# Reading a Nanobody Interface on a DUF3237 Domain

Our target was a DUF3237 domain-containing protein from Williamsia, and our binder was a nanobody of 122 residues. Both chains are numbered sequentially from their first residue, so the nanobody numbers follow no antibody scheme.

Target sequence: MQPTPPPLRFVTRLTVHVGEPIDLGVFPTGRRRVVPIVGGTAEGPGLSGTVRAAGADSQTLRAPDVMDLDAHYLLDTDDGAVVEVRNRGVRVAAPDDTAALLRGVPVPPDRIYFRTTPLLSSDHPDWAWLSRRVFVASALRHPDVVEVDVHEVG

Starting nanobody: QVQLQESGGGLVQAGGSLRLSCAASGTLSRILMMGWYRQAPGKERELVAGIPASGRIKYADSVKGRFTISRDNAKNTVYLQMNSLKPEDTAVYYCAVRERDPSDPSRIETYWGQGTQVTVSS

Modelled complex:
Amino acid sequence: MQPTPPPLRFVTRLTVHVGEPIDLGVFPTGRRRVVPIVGGTAEGPGLSGTVRAAGADSQTLRAPDVMDLDAHYLLDTDDGAVVEVRNRGVRVAAPDDTAALLRGVPVPPDRIYFRTTPLLSSDHPDWAWLSRRVFVASALRHPDVVEVDVHEVG
Amino acid sequence: QVQLQESGGGLVQAGGSLRLSCAASGTLSRILMMGWYRQAPGKERELVAGIPASGRIKYADSVKGRFTISRDNAKNTVYLQMNSLKPEDTAVYYCAVRERDPSDPSRIETYWGQGTQVTVSS
């Protein structure tokens, strides 16, 4: 028996409301900024609730065309649990498109590769399954919202 | 199987009010939310108001301050009081119950009512 391609199952759409970026400047590793998370929602067949107005996305522009993303925040589920989210990934676009995104100028989604591997966890028994699965996501950045479609790798 | 029975839709003039009700029956195990969604022609179904098990009532921004959701737990009935109605509130309104599958904690089922038309004339 050999490994087979795993299926994907849609779990939830995160609609993450973000605040004004805080520019940290240029480091040997790249230009860094922190984007506050100010709220949002989770809606989907596997996870629903709200994004707590706490947390941030720590971003590193490590090349003119590559942004590393590292978001850390909490979800309050509809049944009263807390789910921790650590969502790392990359956003890749041509340098001019990347510069436009940094200024809050819309770029067509088909010109952007925005993919993440969120880690989800909770000590609540009904949500303990989250830390026993692998998740991948596709995302879209809008001026004040990031949409993240989370899929379970089955 | 959850069964949902809706009532209260209709035609109303702008500025008017309607009250929707939805009675839930059948096997109910672990409810995560009871609420109302709506779908206007050519648009996706959207949450209008919901009562999650946590008690943190949800409203769409477009209806906040005008609509009120409530629940009668003895009757497993959820109500939507819609005041100050606007033409843009015109849609089919669906009652929904979201429930965790008792045999698979990774699954949440959504049960829908048949929908009731709300039409707000100018």
């Amino acid at each position: 028996m050999q490994p087979t391609p795993p299926p994907l199952r849609f779990v939830t759409r995160l609609t993450v409301h973000v605040g004004e970026p805080i520019d940290l400047g240029v480091f040997p590793t790249g230009r860094r900024r922190v984007v506050p998370i100010v709220g949002g929602t989770a809606e989907g067949p596997g996870l629903s609730g709200t994004v707590r107005a706490a947390g941030a996305d720590s971003q590193t522009l490590r090349a003119p065309d590559v942004m590393d993303l590292d978001a850390h925040y909490l979800l309050d589920t509809d049944d009263g649990a807390v789910v921790e989210v650590r969502n790392r990934g990359v956003r890749v676009a041509a340098p001019d498109d990347t510069a436009a995104l940094l200024r809050g100028v819309p770029v067509p989604p088909d010109r952007i590769y925005f993919r993440t591997t969120p880690l989800l966890s909770s000590d609540h028994p009904d949500w303990a399954w989250l830390s026993r699965r692998v998740f991948v996501a596709s995302a879209l950045r809008h001026p004040d919202v990031v949409e993240v479609d989370v899929h379970e790798v089955g | 199987q959850v069964q949902l029975q809706e009532s209260g839709g209709g035609l109303v003039q702008a500025g008017g009010s309607l009250r929707l009700s939805c009675a839930a029956s059948g096997t109910l195990s672990r409810i995560l939310m009871m609420g109302w969604y709506r779908q206007a022609p050519g648009k996706e179904r959207e949450l209008v108001a919901g009562i999650p098990a946590s008690g943190r009532i949800k409203y769409a921004d477009s209806v906040k301050g005008r609509f009120t959701i409530s629940r009668d737990n003895a009757k497993n009935t959820v109500y939507l009081q819609m005041n100050s109605l606007k033409p843009e509130d015109t849609a089919v309104y669906y009652c929904a119950v979201r429930e965790r599958d008792p045999s698979d904690p990774s699954r949440i089922e959504t049960y829908w009512g048949q929908g009731t038309q709300v039409t707000v004339s100018s």

Every structure here was modelled, and whether a swap strengthened, weakened or preserved binding was also computed; nothing was measured.

## The site: an acidic edge beside a tryptophan corner

The target offered a compact surface with two characters. One was acidic: E43, D78, D79 and D126. The other was a loop from G44 to S48, near the aromatic residues W127 and W129. R9 added a positive charge of the target's own.

In the starting model, CDR1 of the binder placed R30 in a salt bridge with target D126. In CDR2, A53 and S54 made backbone hydrogen bonds with D78, while K58 paired with E43 and D78. CDR3 supplied R100, which faced D79, D126 and W127, and I108, which rested on G46.

## CDR3 over the glycine loop and the acidic edge

The first mutant combined four swaps: A53S in CDR2, and R100F, S106P and I108F in CDR3. Predicted binding was far weaker, so the start remained the current lead. The model could not settle on a reliable placement for this mutant, which left no new contacts to read. R100F did remove a positive charge that had faced D79 and D126, a plausible source of trouble, but four swaps together cannot be told apart.

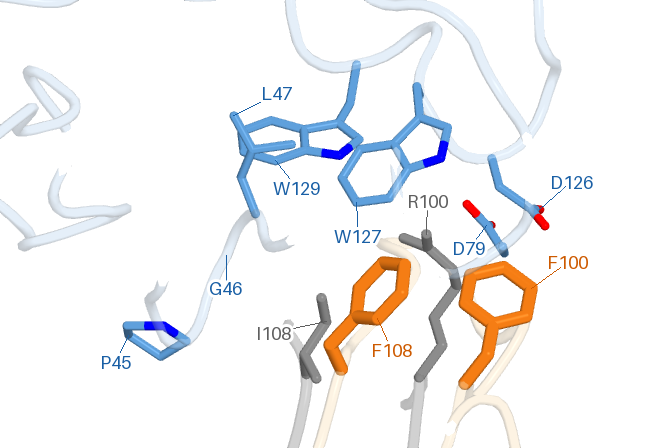
Close-up of I108F and R100F laid onto the earlier design's pose, old side chains gray, new ones orange, and target residues including G46, D79, D126 and W127 blue. Here and below, any dashes link polar atoms that lie close in one sampled model; the description keeps to bonds found in a majority of the models.

The next mutant carried I108F alone. Predicted binding was stronger, and F108 joined the current lead. I108 had touched only G46; F108 reached P45, G46, L47, S48 and W127, and its backbone hydrogen-bonded with that of P45. The likely reason is size: a large aromatic side chain can cover more of this loop than isoleucine. The gain came despite losses elsewhere, including the R100 salt bridge with D126, while binder D104 gained one with target R9.

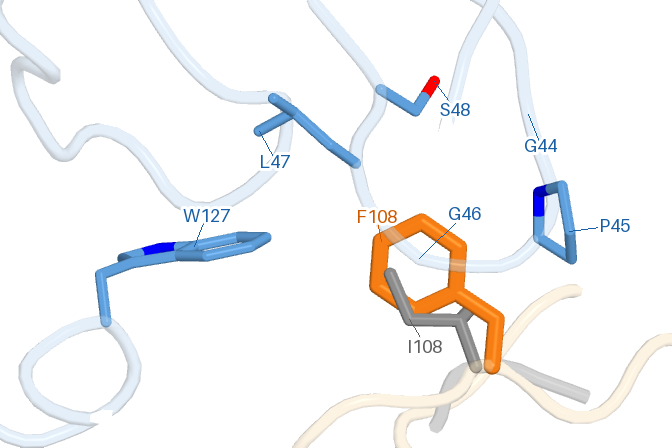
Close-up of I108F with target residues G44, P45, G46, L47, S48 and W127.

Then came R100Y, one swap in the middle of CDR3. Predicted affinity decreased sharply, and the current lead stood. In that lead, R100 formed a salt bridge with D79, hydrogen-bonded through its side chain to the backbone of D126, and lay against D126 and W127. The mutant had no dependable modelled pose. Tyrosine is aromatic and polar but lacks arginine's positive charge, which probably mattered beside these aspartates.

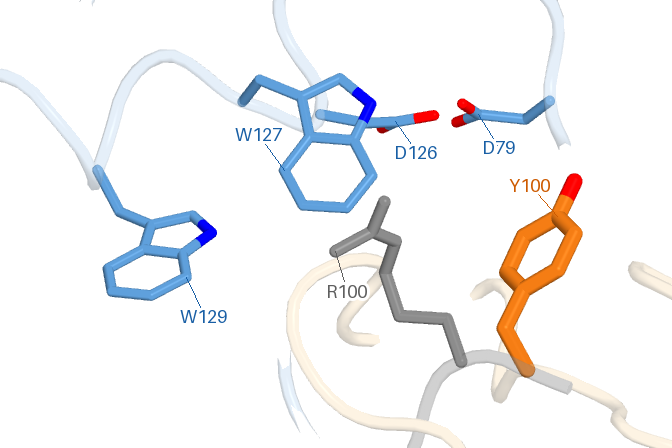
Close-up of R100Y laid onto the earlier design's pose, with target residues D79, D126, W127 and W129.

R100V tested a small, greasy side chain at the same position. The modelled interaction became far weaker, and R100 was retained. Again the model gave no placement to trust. Valine is both shorter than arginine and uncharged, so it could not be expected to replace the salt bridge with D79.

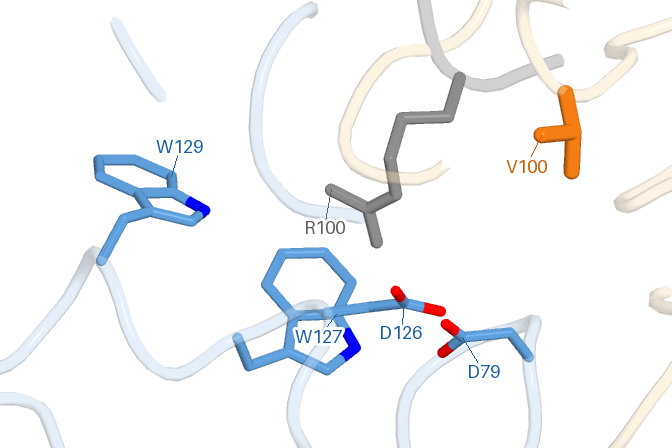
Close-up of R100V laid onto the earlier design's pose, with target residues D79, D126, W127 and W129.

Another mutant brought four swaps together: L32F in CDR1, with R98K, R100D and F108Y in CDR3. Predicted binding was far weaker, and none of the four was carried forward. The lead's L32 lay against D79, R98 paired with E43, and F108 covered the glycine loop; no reliable pose showed what became of them. R100D would have put a negative charge near D79 and D126, a likely handicap, though its share of the loss was not isolated.

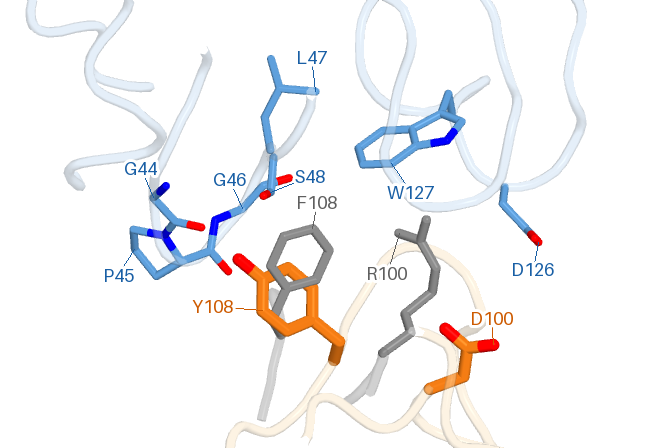
Close-up of F108Y and R100D laid onto the earlier design's pose, with target residues including P45, G46, D126 and W127.

## CDR3 from R9 to the tryptophans

D104W came next, near the other end of the binding surface. Predicted affinity fell steeply, so D104 stayed in the current lead. D104 had formed a salt bridge with target R9. W104 instead spread over P7, L8, R9, E152, V153 and G154, and the whole pose shifted; L32 lost D79 and P52 lost D78. More contact at one position did not mean better predicted binding, perhaps because tryptophan cannot replace the charge pairing with R9.

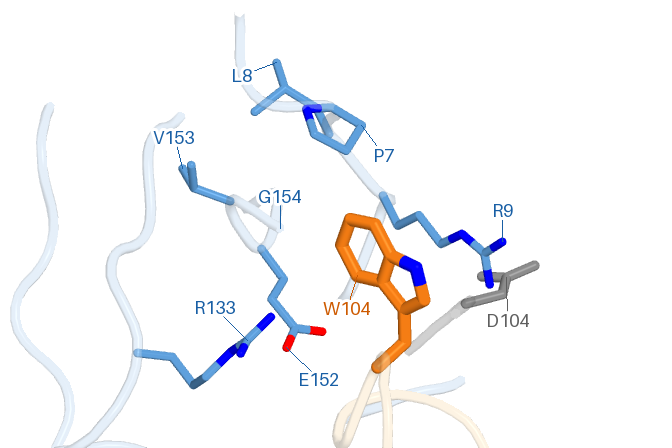
Close-up of D104W, with the old binder laid onto the new pose and target residues including P7, L8, R9 and E152.

F108P returned to the glycine loop. The modelled interaction was far weaker, and F108 was kept. The lead's phenylalanine touched P45, G46, L47, S48 and W127, whereas the proline mutant had no trustworthy pose. Proline is smaller and not aromatic, so it probably could not fill the same space.

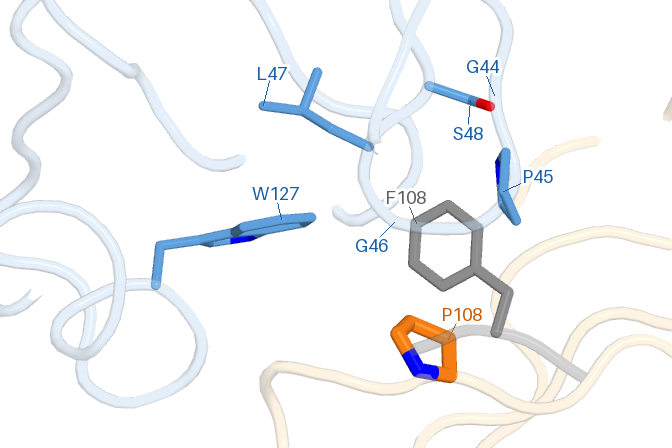
Close-up of F108P with target residues G44, P45, G46, L47, S48 and W127.

R100E reversed the charge at position 100. Predicted binding was again far weaker, leaving the lead unchanged. Arginine had been paired with D79 and bonded to the D126 backbone; with glutamate, the model found no convincing placement. Like charges repel, so a negative side chain facing two aspartates is a reasonable suspect.

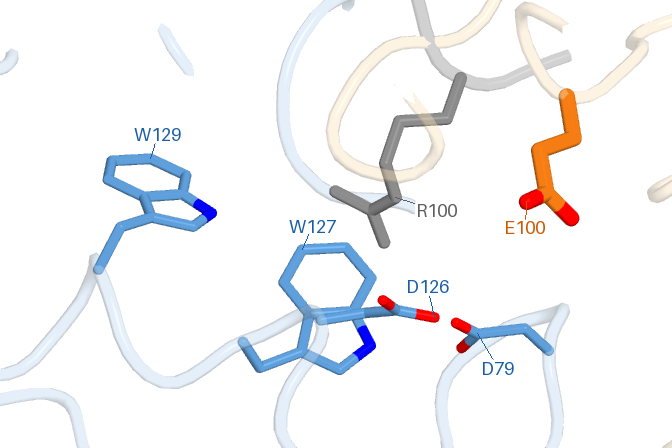
Close-up of R100E laid onto the earlier design's pose, with target residues D79, D126, W127 and W129.

## CDR1 and CDR2 along D78 and D79

L32I was a subtle swap in CDR1, between two greasy side chains of equal size but different branching. Predicted affinity increased, and I32 entered the current lead. Both side chains rested against D79, and the mutant even lost a hydrogen bond between binder Y37 and target E43. The listed contacts therefore do not explain the gain.

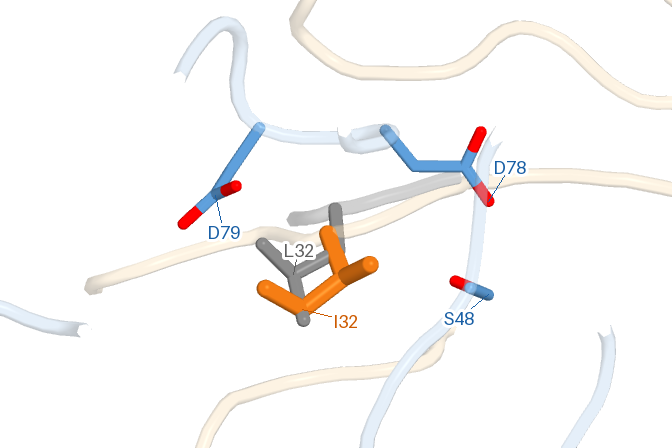
Close-up of L32I with target residues S48, D78 and D79.

S54D changed a CDR2 residue whose backbone hydrogen-bonded with that of D78. Predicted binding was far weaker, and S54 remained. The backbone bond survived, and D54 also touched G80, so lost contact is not the obvious cause. More likely, the new negative charge was unwelcome beside the target's own D78.

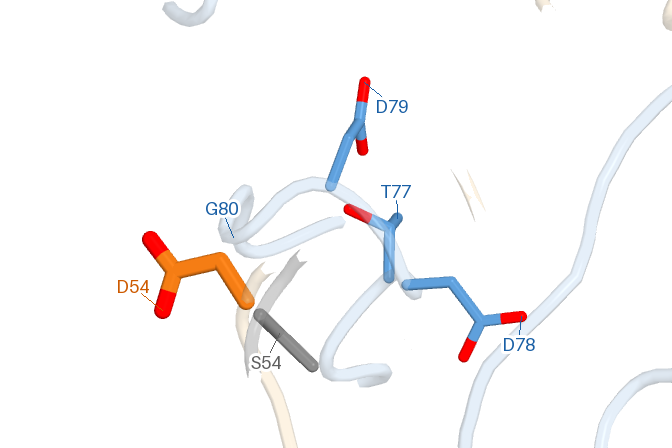
Close-up of S54D with target residues T77, D78, D79 and G80.

## From the E43 contact to the loop tips

R98F altered the CDR3 residue paired with E43. The modelled interaction was weaker, though not drastically so, and R98 was kept. F98 had no lasting contact with the target. D104 also lost its salt bridge with R9, and R107 lost contacts with F10 and P45. An uncharged phenylalanine could not pair with E43, which probably contributed.

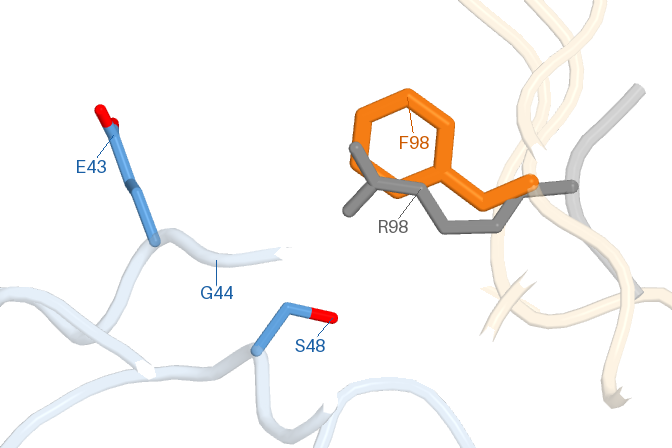
Close-up of R98F with target residues E43, G44 and S48.

I31V trimmed a CDR1 side chain slightly. Predicted affinity was essentially unchanged, and the swap was not carried forward. Neither isoleucine nor valine held a steady contact with the target, which fits the flat result.

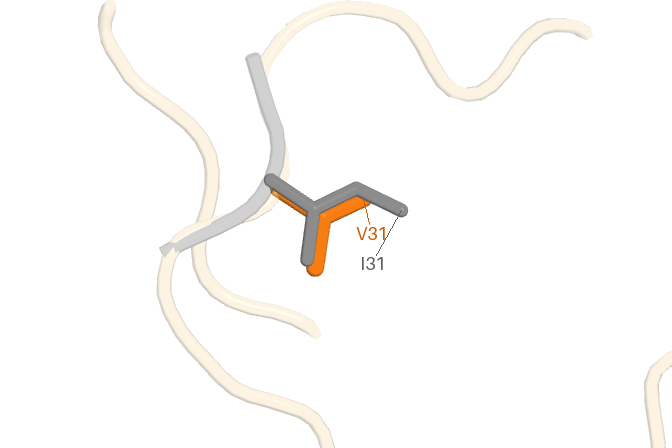
Close-up of I31V, with no target residue close enough to be drawn.

P52V exchanged one small nonpolar residue for another in CDR2. Predicted binding held level, and P52 stayed in the lead. Both side chains rested on D78. The mutant gained nearby contacts, including A53 with D79 and R56 with T50, but these brought no clear predicted benefit.

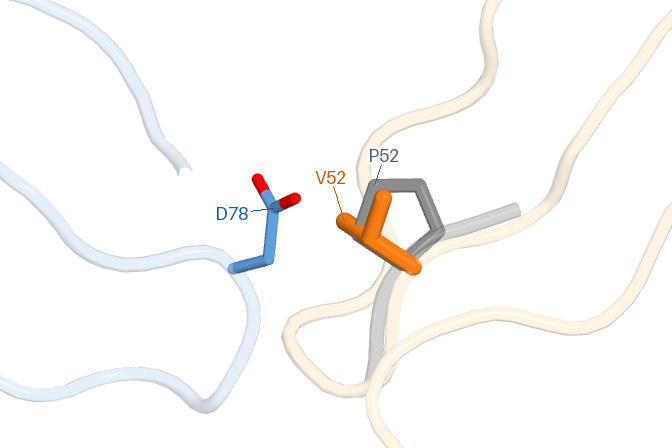
Close-up of P52V with target residue D78.

A further mutant paired P52V with three CDR3 swaps: E99R, D101N and P102G. Predicted binding was stronger, and all four swaps joined the current lead. V52 still touched D78, while positions 99, 101 and 102 made no steady target contact before or after. Since P52V alone had been neutral, the benefit probably needed something from the CDR3 trio, whose members were not separated. E99R and D101N removed negative charge from the binder, which may suit an acidic surface even without direct contact.

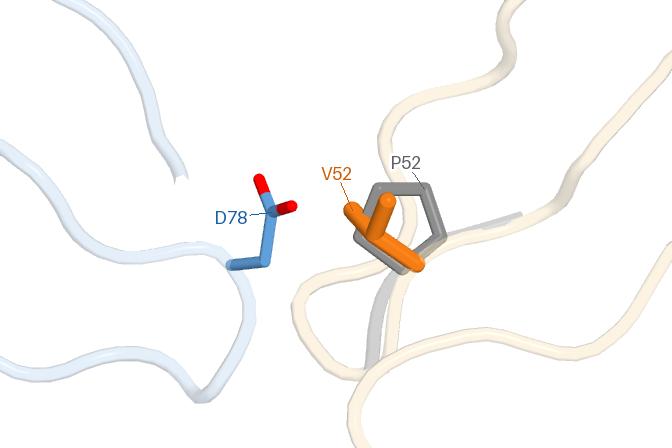
Close-up of P52V with target residue D78.

## CDR3 across its full reach

The next mutant combined R98Y, P105D, S106I and R107I. Predicted affinity dropped severely, and the lead was retained. These positions had met E43, W129, R9, F10 and P45, but the mutant had no reliable pose. Two positive charges disappeared and one negative charge arrived, perhaps a poor trade beside E43, though no single swap can be blamed.

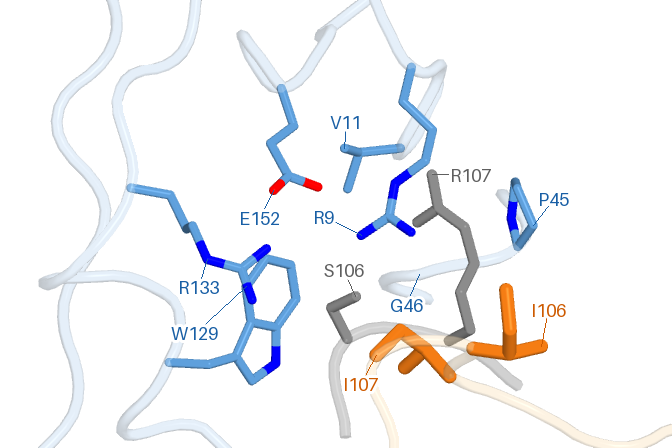
Close-up of R107I and S106I laid onto the earlier design's pose, with target residues including R9, P45, W129 and E152.

R100M kept a long side chain at position 100 but removed its charge. The modelled interaction was weaker, by less than with the other R100 swaps, and R100 stayed. M100 still lay on D126 and W127, while the salt bridge with D79 and the bond to the D126 backbone were gone. Length may have preserved the packing, but evidently did not replace the charge.

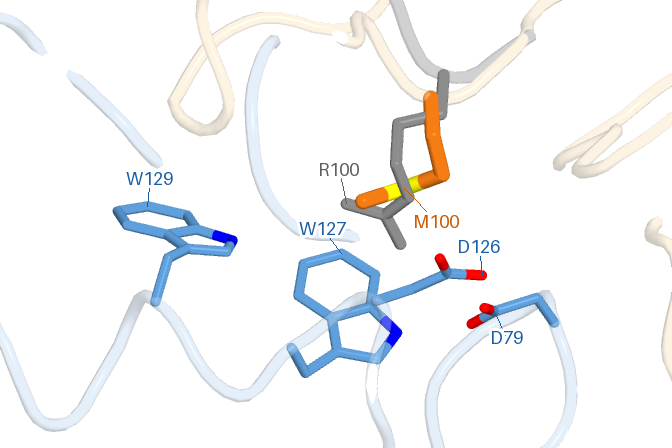
Close-up of R100M with target residues D79, D126, W127 and W129.

## What this surface asks of a binder

The best design overall was the lead carrying L32I, P52V, E99R, D101N, P102G and I108F. Its predicted binding was far stronger than the start's, with a confidently modelled interface.

Final nanobody: QVQLQESGGGLVQAGGSLRLSCAASGTLSRIIMMGWYRQAPGKERELVAGIVASGRIKYADSVKGRFTISRDNAKNTVYLQMNSLKPEDTAVYYCAVRRRNGSDPSRFETYWGQGTQVTVSS

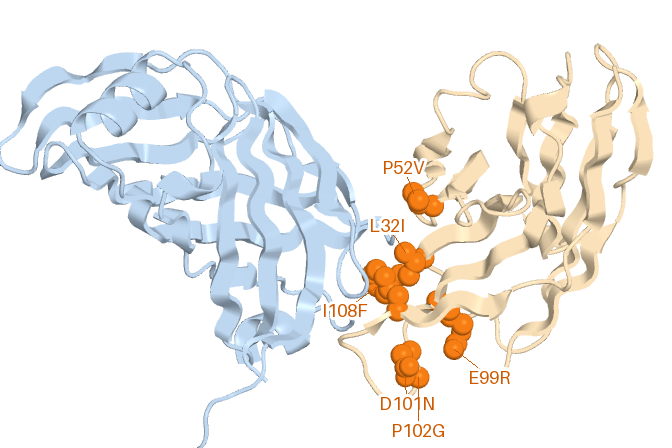
The whole final complex, with target pale blue, binder pale orange, and side chains that differ from the start shown as orange spheres.

The predictions favor a long, positive side chain at binder position 100, facing D79, D126 and W127. Every replacement tried there alone was weaker, and methionine, which kept the packing, lost least. At 108 they favor phenylalanine over isoleucine or proline against the P45 to S48 loop; tyrosine was tried only in company.

They also favor arginine at 98 over phenylalanine, opposite E43, and aspartate at 104 over tryptophan, opposite R9. At 54, serine beside D78 was preferred to aspartate. Position 32 favored isoleucine over leucine for reasons the contacts do not show, while 52 accepted proline or valine equally.

The main thing to avoid is negative charge facing the acidic edge, as S54D and R100E suggest. Less negative charge at 99 and 101 may help too, but that lesson rests on combined swaps. Positions 53, 105, 106 and 107 were changed only in groups, so their individual preferences remain open.